Engineer: The target is a bacterial YhcG N-terminal domain-containing protein: MDKRFIDIIQLIKYSRINAIKVVNTELINLYWNIGEHISKKIELAEWGDSVVSELAKYIQQNEPDIKGFSDKNLWRMKQFYEIYKGFPNLSTLLREIG

The starting nanobody, numbered sequentially along its chain, is: EVQLLESGGGLVQPGGSLRLSCAASGRTSDLFSMAWFRQAPGKERELVSEIILGVIILYADSVKGRFTISRDNSKNTLYLQMNSLKPEDTAVYYCNARISRGKSLTDYWGQGTLVTVSS

Backbone model:
């Protein structure tokens, strides 16, 4: 490695790693919160199972710039929340992401 | 259906390293997670490491910093790099895949590969 450029190269690498971690953390928190909302609404019988497909269609039709919220992904968000809500230390679980 | 085939187990001295592989075949398009579990004699099967939704990586506290999970999507293969192995890591290691299809979530398991850490 050229000694003249070590500091600059390290700054670039550090910033890229940190940016990826921040984006991944926020996306995971969003998946958890959406999954929790869907899970609770269905459990309380406020929503039926068909609501997941209806929500996916609503997002596609009314918020076309929002990507990644197909009905498959919404089901996975619900499943993510339901499987991991019972872990005894949720903050430890979220810290191990990244 | 999904089939999982583990390989890479064996006998190793304490402080040594092994790399486990799990080749997945069949209908893997709706993958929720892939994981490594282990079961020592007389113990319950325990989670070692897991990749969830392709991006969330978990490690058991006992292996954190020593083991690294990874996946090669082009080969449809899950790996576990095990470094600084200890006698307490001795177990049968199992590959797990969970497939999400709508409301349904189905587990698939491999047959296991034995890891023995002994001087």
């Amino acid at each position: 490695m050229d000694k003249r450029f070590i500091d600059i190269i390290q700054l670039i690498k550090y910033s890229r790693i940190n940016a990826i971690k921040v984006v991944n953390t926020e996306l995971i928190n969003l998946y958890w919160n959406i999954g929790e909302h869907i899970s609770k609404k269905i459990e309380l019988a406020e929503w039926g199972d068909s609501v997941v497909s209806e929500l996916a269609k609503y997002i596609q039709q009314n918020e076309p710039d929002i990507k990644g919220f197909s009905d498959k992904n919404l089901w996975r968000m619900k499943q993510f929340y339901e499987i991991y809500k019972g872990f005894p230390n949720l903050s430890t679980l979220l810290r191990e992401i990244g | 259906e999904v089939q999982l085939l583990e390989s890479g187990g064996g006998l190793v001295q304490p402080g040594g390293s092994l790399r486990l592989s799990c080749a997945a075949s069949g209908r893997t398009s709706d993958l929720f997670s892939m994981a490594w579990f282990r079961q020592a004699p007389g113990k319950e099967r325990e989670l070692v490491s897991e990749i969830i939704l392709g991006v969330i990586i978990l490690y058991a506290d006992s292996v954190k910093g020593r083991f690294t999970i990874s996946r090669d999507n082009s080969k449809n293969t899950l790996y576990l790099q095990m470094n600084s192995l200890k006698p307490e890591d001795t177990a049968v290691y199992y590959c797990n895949a969970r497939i999400s299809r709508g409301k349904s979530l189905t587990d698939y398991w491999g047959q296991g590969t034995l890891v023995t850490v002994s001087s």

Analyst: Every structure and binding effect discussed here comes from computation, not from measurement.

Engineer: What does I56V/I57T/S100D do to the binder's affinity for the target?

Analyst: It lowers predicted affinity, so the starting design remains the parent sequence. In CDR2, I56 rests against the target's I28 and F80, while I57 makes no consistent contact. In CDR3, S100 hydrogen-bonds to the target's Q79. The variant has no reliable modelled placement, and the cost can't be assigned to any one edit.

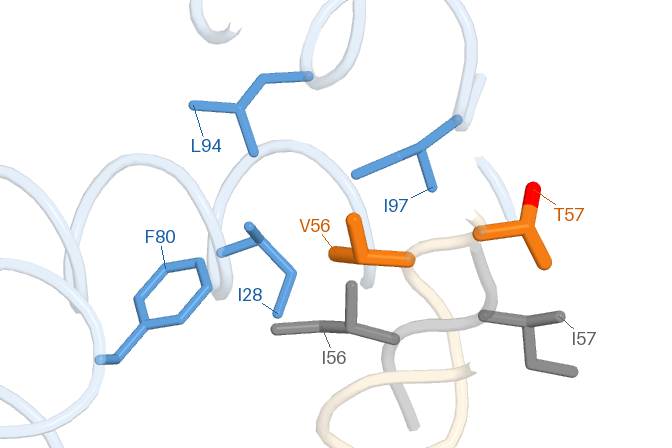
I56V and I57T near the target's I28, F80, L94 and I97, with old side chains gray, new ones orange and target residues blue. Dashes in these pictures mark polar contacts in a single prediction; the description keeps to bonds found in a majority of the models.

Engineer: What verdict would you give L31I/R98L/K103R?

Analyst: Unfavourable; predicted binding goes down. In CDR3, K103 forms a salt bridge with the target's D49 and lies against its W75. The binder's L31 and R98 only graze the target. Arginine keeps the positive charge at 103, but this variant's position on the target is too uncertain to show what fails.

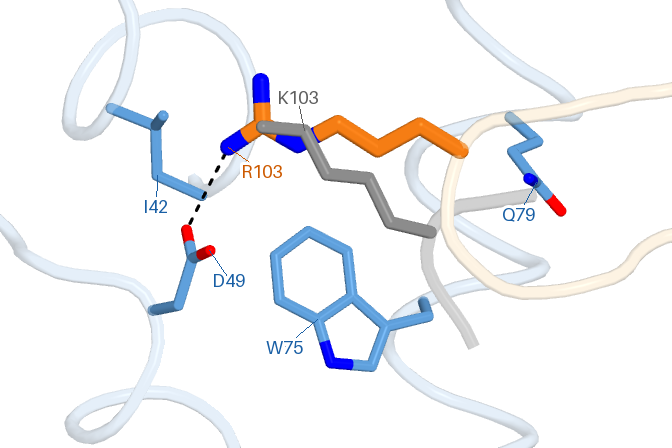
K103R beside the target's I42, D49, W75 and Q79.

Engineer: Is S100I an upgrade over the parent sequence?

Analyst: No, it's a predicted downgrade, with no dependable bound arrangement. Isoleucine has no hydroxyl to continue serine's hydrogen bond to the target's Q79, and it branches close to the backbone. Either difference could matter.

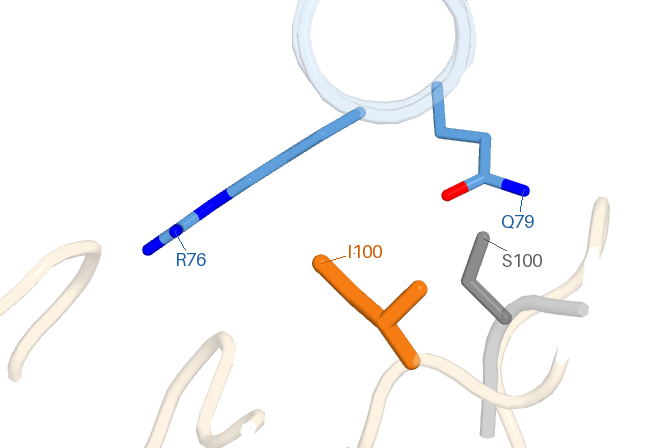
S100I with the target's R76 and Q79.

Engineer: Does E50D sacrifice binding strength?

Analyst: No, predicted strength improves, and this variant becomes the parent sequence. The CDR2 glutamate both hydrogen-bonds to the target's Y84 and presses against it. Aspartate, one carbon shorter, keeps the bond without that packing. It may hold its carboxylate at a better distance from the tyrosine, with less flexibility to give up, though the contacts alone don't explain the gain.

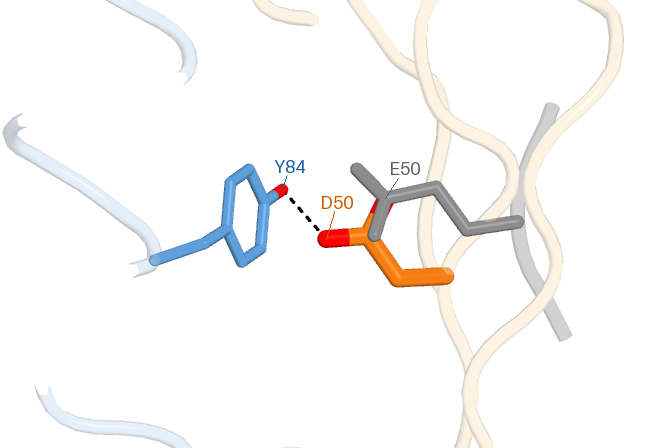
E50D next to the target's Y84.

Engineer: How does F32L affect affinity?

Analyst: Predicted affinity holds steady, so the parent sequence stays. F32, in CDR1, sits against the target's Q79, F80, I83 and Y84. Leucine keeps the first two, loses I83 and Y84, and picks up R76. An aromatic ring seems dispensable when another sizeable hydrophobic group takes its place.

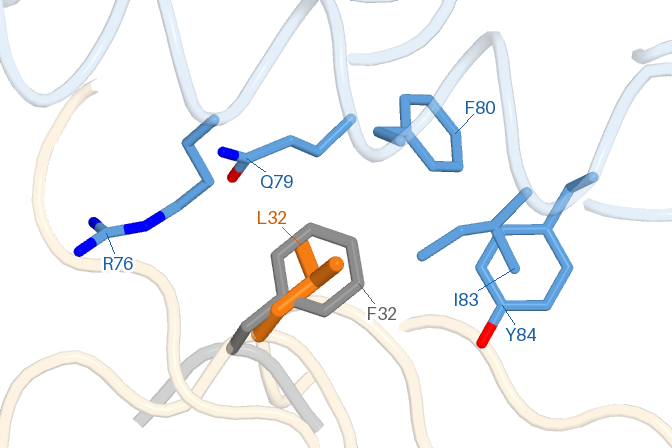
F32L among the target's R76, Q79, F80, I83 and Y84.

Engineer: What's your verdict on L58S?

Analyst: Strongly unfavourable; predicted binding drops sharply. In CDR2, L58 nestles among the target's Y84, F87 and L93, and with serine the model finds no convincing way to seat the binder. A small polar side chain probably leaves that hydrophobic patch uncovered. As this is a single edit, it marks position 58 as a likely anchor.

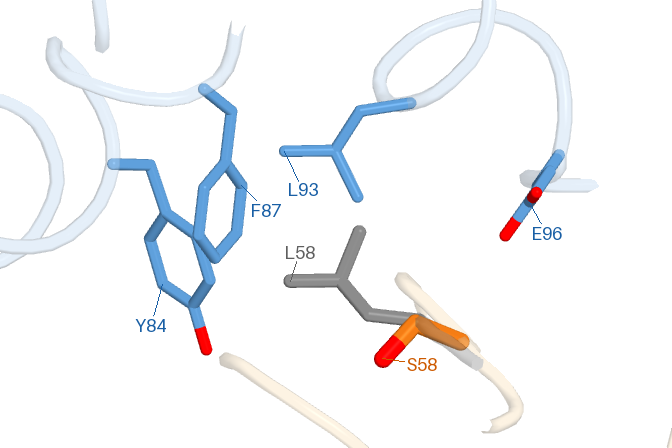
L58S with the target's Y84, F87, L93 and E96.

Engineer: Would S100T be an upgrade?

Analyst: No, the prediction is a downgrade, and the binding geometry becomes uncertain. Threonine still has a hydroxyl that could bond to the target's Q79, so offering that group isn't enough. Like isoleucine, it branches at the first side-chain carbon, which may crowd this spot or change the shape of the loop.

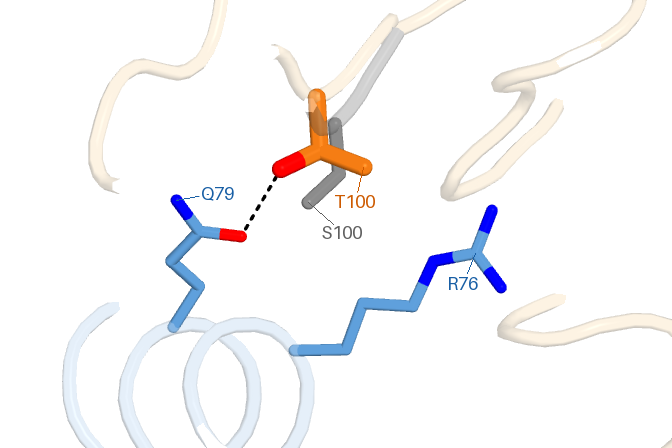
S100T near the target's R76 and Q79.

Engineer: Does L53M give up any strength?

Analyst: No, computed strength is preserved, though the edit isn't carried forward. L53, in CDR2, leans on the target's Y31 and F80. The longer, more flexible methionine keeps both and also reaches R76. The site appears to accept a different hydrophobic shape, but the added contact brings no clear benefit.

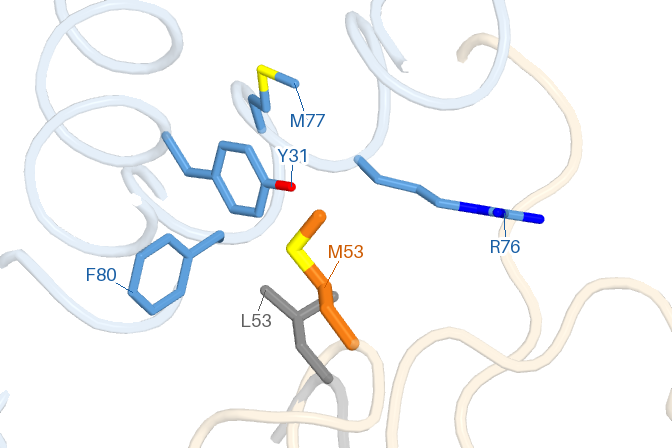
L53M beside the target's Y31, R76, M77 and F80.

Engineer: What does V55F/S100Y/K103D do to affinity?

Analyst: It lowers modelled affinity. In CDR2, V55 only brushes the target, whereas phenylalanine settles against its L27 and Y31. Y100 keeps the hydrogen bond to the target's Q79 and adds packing there, so a large residue can fit at 100. D103, however, gives up lysine's salt bridge to D49, its contact with W75 and its backbone bond to Q79.

Elsewhere, the binder's G102 loses its own backbone bond to Q79, and its L53 and L58 lose the target's F80 and F87, respectively. Reversing the charge near acidic D49 is a plausible cause, but this variant doesn't isolate it.

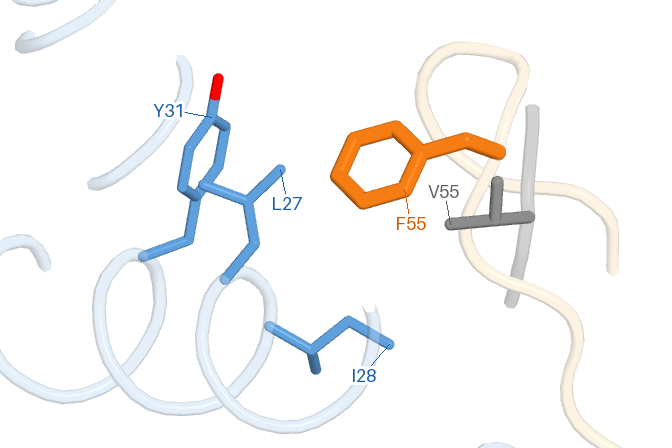
V55F with the target's L27, I28 and Y31.

Engineer: How would you judge I56L?

Analyst: Neutral; predicted binding is flat, and the parent sequence keeps isoleucine. That residue touches the target's I28, F80 and I97, while its isomer leucine retains only F80. Losing those neighbours at no evident cost suggests that position 56 doesn't need an exact fit.

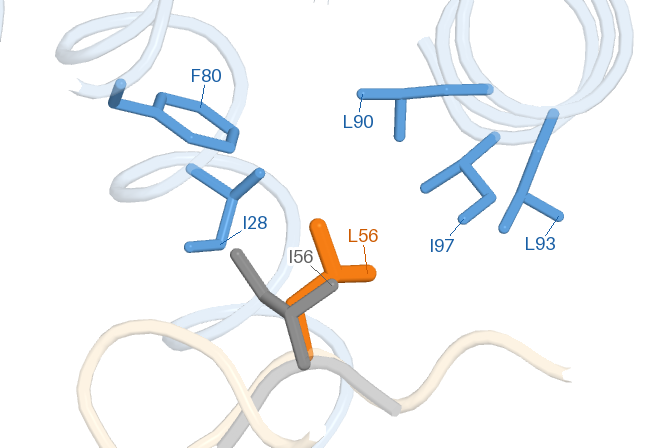
I56L among the target's I28, F80, L90, L93 and I97.

Engineer: Is V55W an upgrade over the parent sequence?

Analyst: Yes, it's a predicted upgrade and becomes the new parent sequence. Valine only skims the target's I28 and I97, while tryptophan lies across N24, L27 and I28 on a target helix. Its broad ring probably buries surface that valine is too small to cover. The binder's D50 also gains packing against the target's Y84, while L53 slips off F80.

Phenylalanine reaches this helix too, but its two companion edits hide whether it helps.

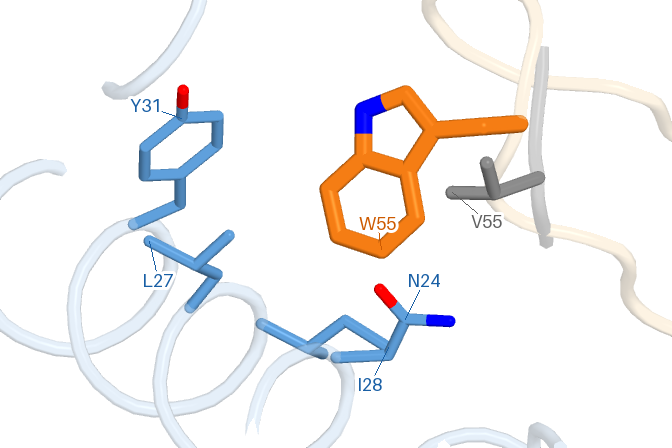
V55W beside the target's N24, L27, I28 and Y31.

Engineer: Does G102M sacrifice strength?

Analyst: No, predicted strength is about the same, and glycine stays. The CDR3 backbone bond to the target's Q79 survives, and methionine adds contacts with its D71, K72 and W75. Meanwhile, the binder's K103 loses its packing against D49 and its backbone bond to Q79. The gains and losses may simply cancel.

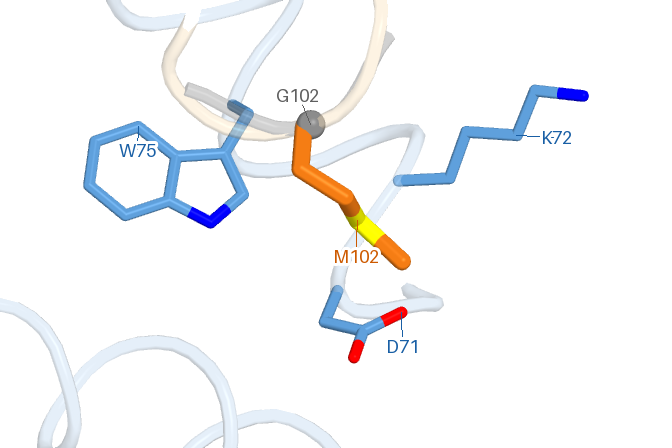
G102M near the target's D71, K72 and W75.

Engineer: What effect does I57V have on affinity?

Analyst: Nothing meaningful in the prediction, so the parent sequence is unchanged. Isoleucine just grazes the target's I97, and valine is similarly marginal near S91, T92 and L93. Trimming one carbon from a residue so loosely engaged would be expected to matter little.

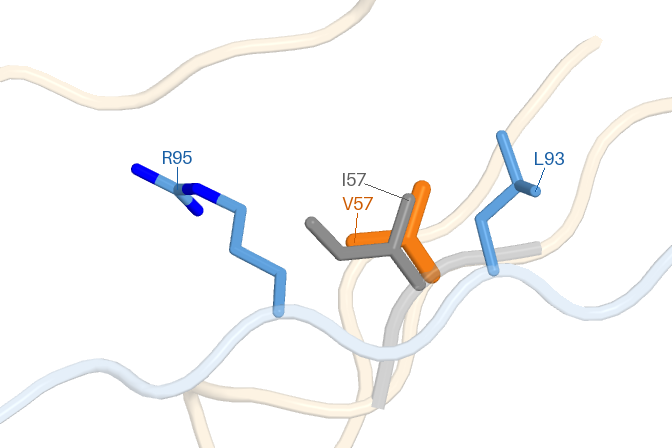
I57V with the target's L93 and R95.

Engineer: What verdict does Y59I get?

Analyst: Neutral; computed binding stays level, and the edit isn't kept. The CDR2 tyrosine has no lasting contact with the target, and isoleucine makes only a glancing one with its L93. Unlike the binder's neighbouring L58, this position appears to contribute little directly.

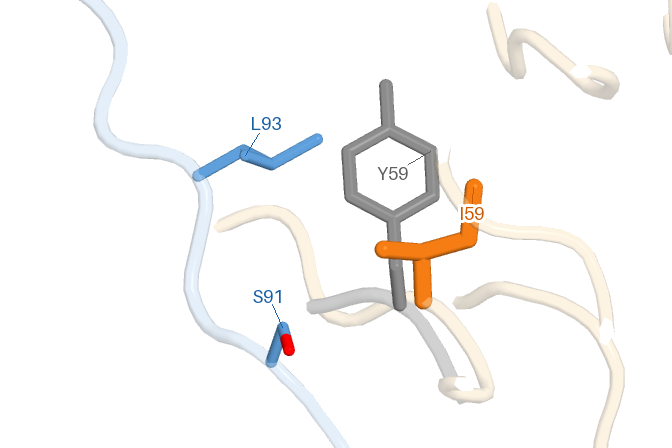
Y59I near the target's S91 and L93.

Engineer: Is L31A/G102H/K103R an upgrade?

Analyst: No, it's a large predicted downgrade. Position 31 goes from no stable contact to a light touch on the target's R76. R103 keeps the D49 salt bridge and the W75 packing. But the hydrogen bonds to the target's Q79 disappear from binder positions 100, 102 and 103, and the binder's R98 comes away from I83.

The loop may have shifted, so that keeping the charge pair isn't enough. I can't single out an edit, and since methionine is tolerated at 102, I wouldn't call glycine essential.

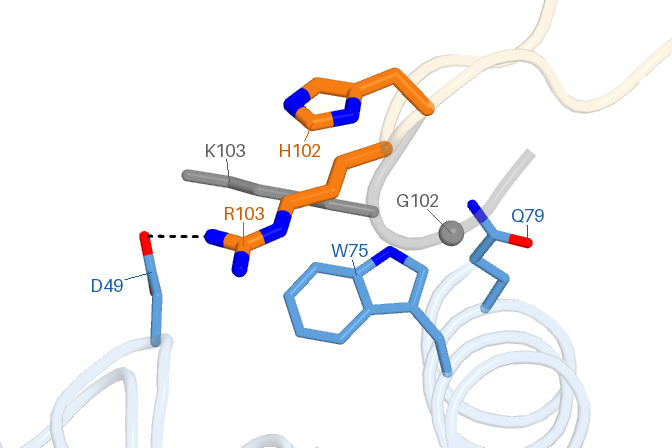
K103R and G102H with the target's D49, W75 and Q79.

Engineer: Does L53F/I56Y/S104F cost binding strength?

Analyst: No, strength is predicted to improve, and all three edits enter the parent sequence. L53 currently touches the target's Y31 and R76; phenylalanine keeps those and adds I28 and F80. Y56 holds on to I28 but lets go of F80, and F104 in CDR3 stays as faintly involved with Q79 as serine is. The binder's framework residue D61 gains a hydrogen bond to the target's N89, while K103 loses its backbone bond to Q79.

A ring at 53 filling out this largely hydrophobic surface is a reasonable explanation, but the credit belongs to the combination.

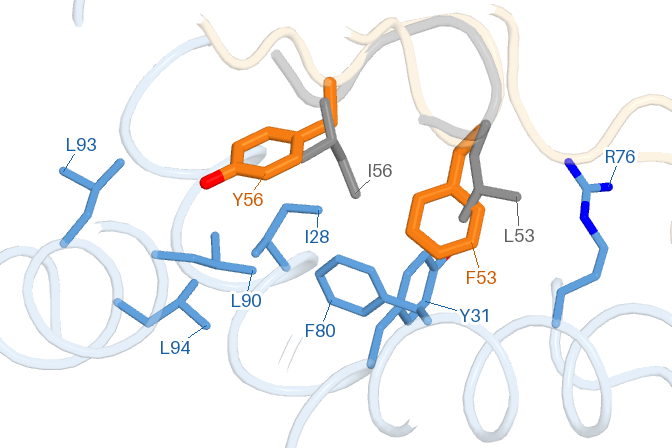
I56Y and L53F among target residues including I28, Y31, R76 and F80.

Engineer: What does I52R/W55L/K103L do to affinity?

Analyst: It greatly lowers predicted affinity and leaves no trustworthy model of the complex. Three established contact points change at once. I52, in CDR2, lies against the target's F80 and Y84, where arginine would bring a charge into a hydrophobic patch. Leucine at 55 offers less surface than tryptophan to the target's N24, L27 and I28, and leucine at 103 cannot form a salt bridge with D49. Any of these could contribute.

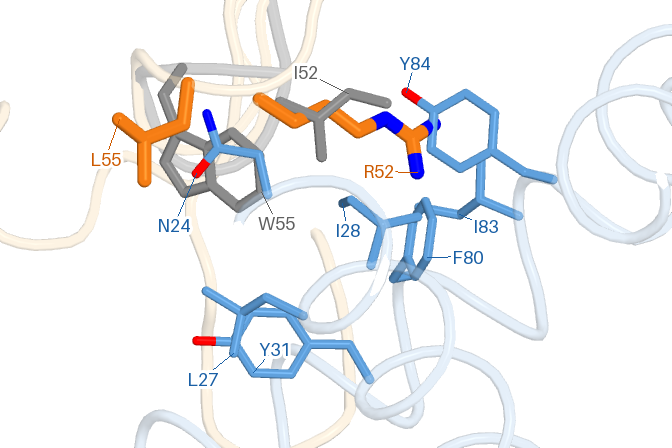
I52R and W55L, laid onto the earlier design's pose, with target residues including N24, L27, I28, F80 and Y84.

Engineer: What verdict would you give L105I?

Analyst: Neutral; predicted binding is flat, so leucine stays. In CDR3, it rests on the target's Q79 and I83, whereas isoleucine keeps only Q79. The bond from the binder's D61 to the target's N89 also goes, which suggests that neither lost contact is decisive.

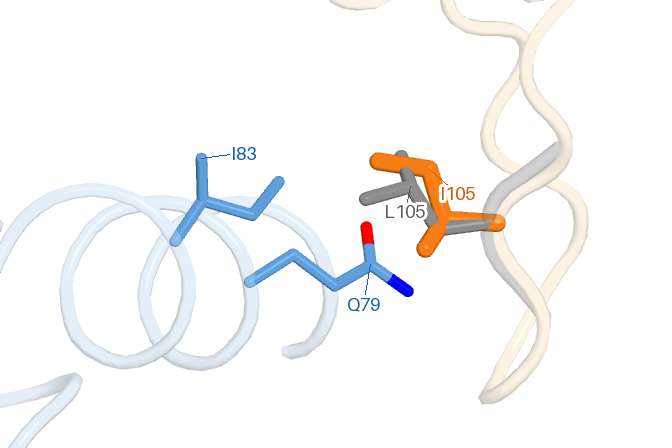
L105I beside the target's Q79 and I83.

Engineer: Which design comes out best overall?

Analyst: The one carrying E50D/L53F/V55W/I56Y/S104F. It is predicted to bind far better than the start, with moderate confidence in the modelled interface. Its sequence is: EVQLLESGGGLVQPGGSLRLSCAASGRTSDLFSMAWFRQAPGKERELVSDIIFGWYILYADSVKGRFTISRDNSKNTLYLQMNSLKPEDTAVYYCNARISRGKFLTDYWGQGTLVTVSS

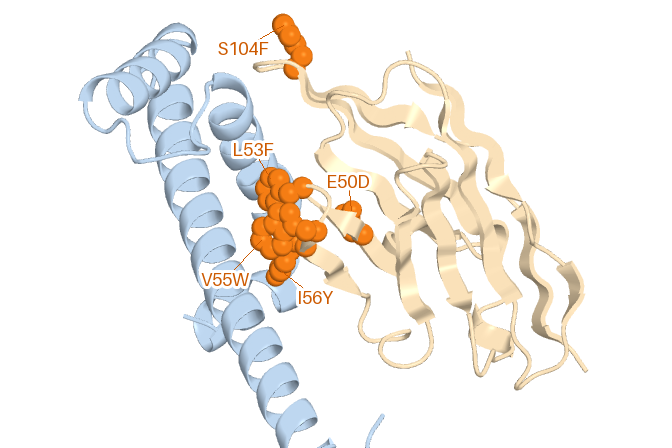
The whole final complex, with the target pale blue, the binder pale orange and side chains that differ from the start as orange spheres.

Engineer: So what does this target want from a binder?

Analyst: The predictions favour broad hydrophobic coverage of its helices. The binder's F32 and I52 cover the target's F80 and Y84, L58 sits against Y84 and L90, and W55 spans N24, L27 and I28. F53 fills in between I28, Y31, R76 and F80, though its benefit appears only together with Y56 and F104. Similar hydrophobic residues are tolerated at 32, 53, 56 and 105, while 57 and 59 seem peripheral.

Around that core, the predictions favour well-placed polar groups: a short acid at 50 for the target's Y84, serine at 100 and the backbone at 102 for Q79, and lysine at 103 for D49 and W75. The binder's D30 also pairs with the target's K72, although no variant tests it.

They argue most directly against serine at 58 and against isoleucine or threonine at 100. With less certainty, because the evidence comes from combined edits, they also argue against a charge at 52, a smaller residue at 55, replacing lysine at 103, and pulling CDR3 away from the target's Q79.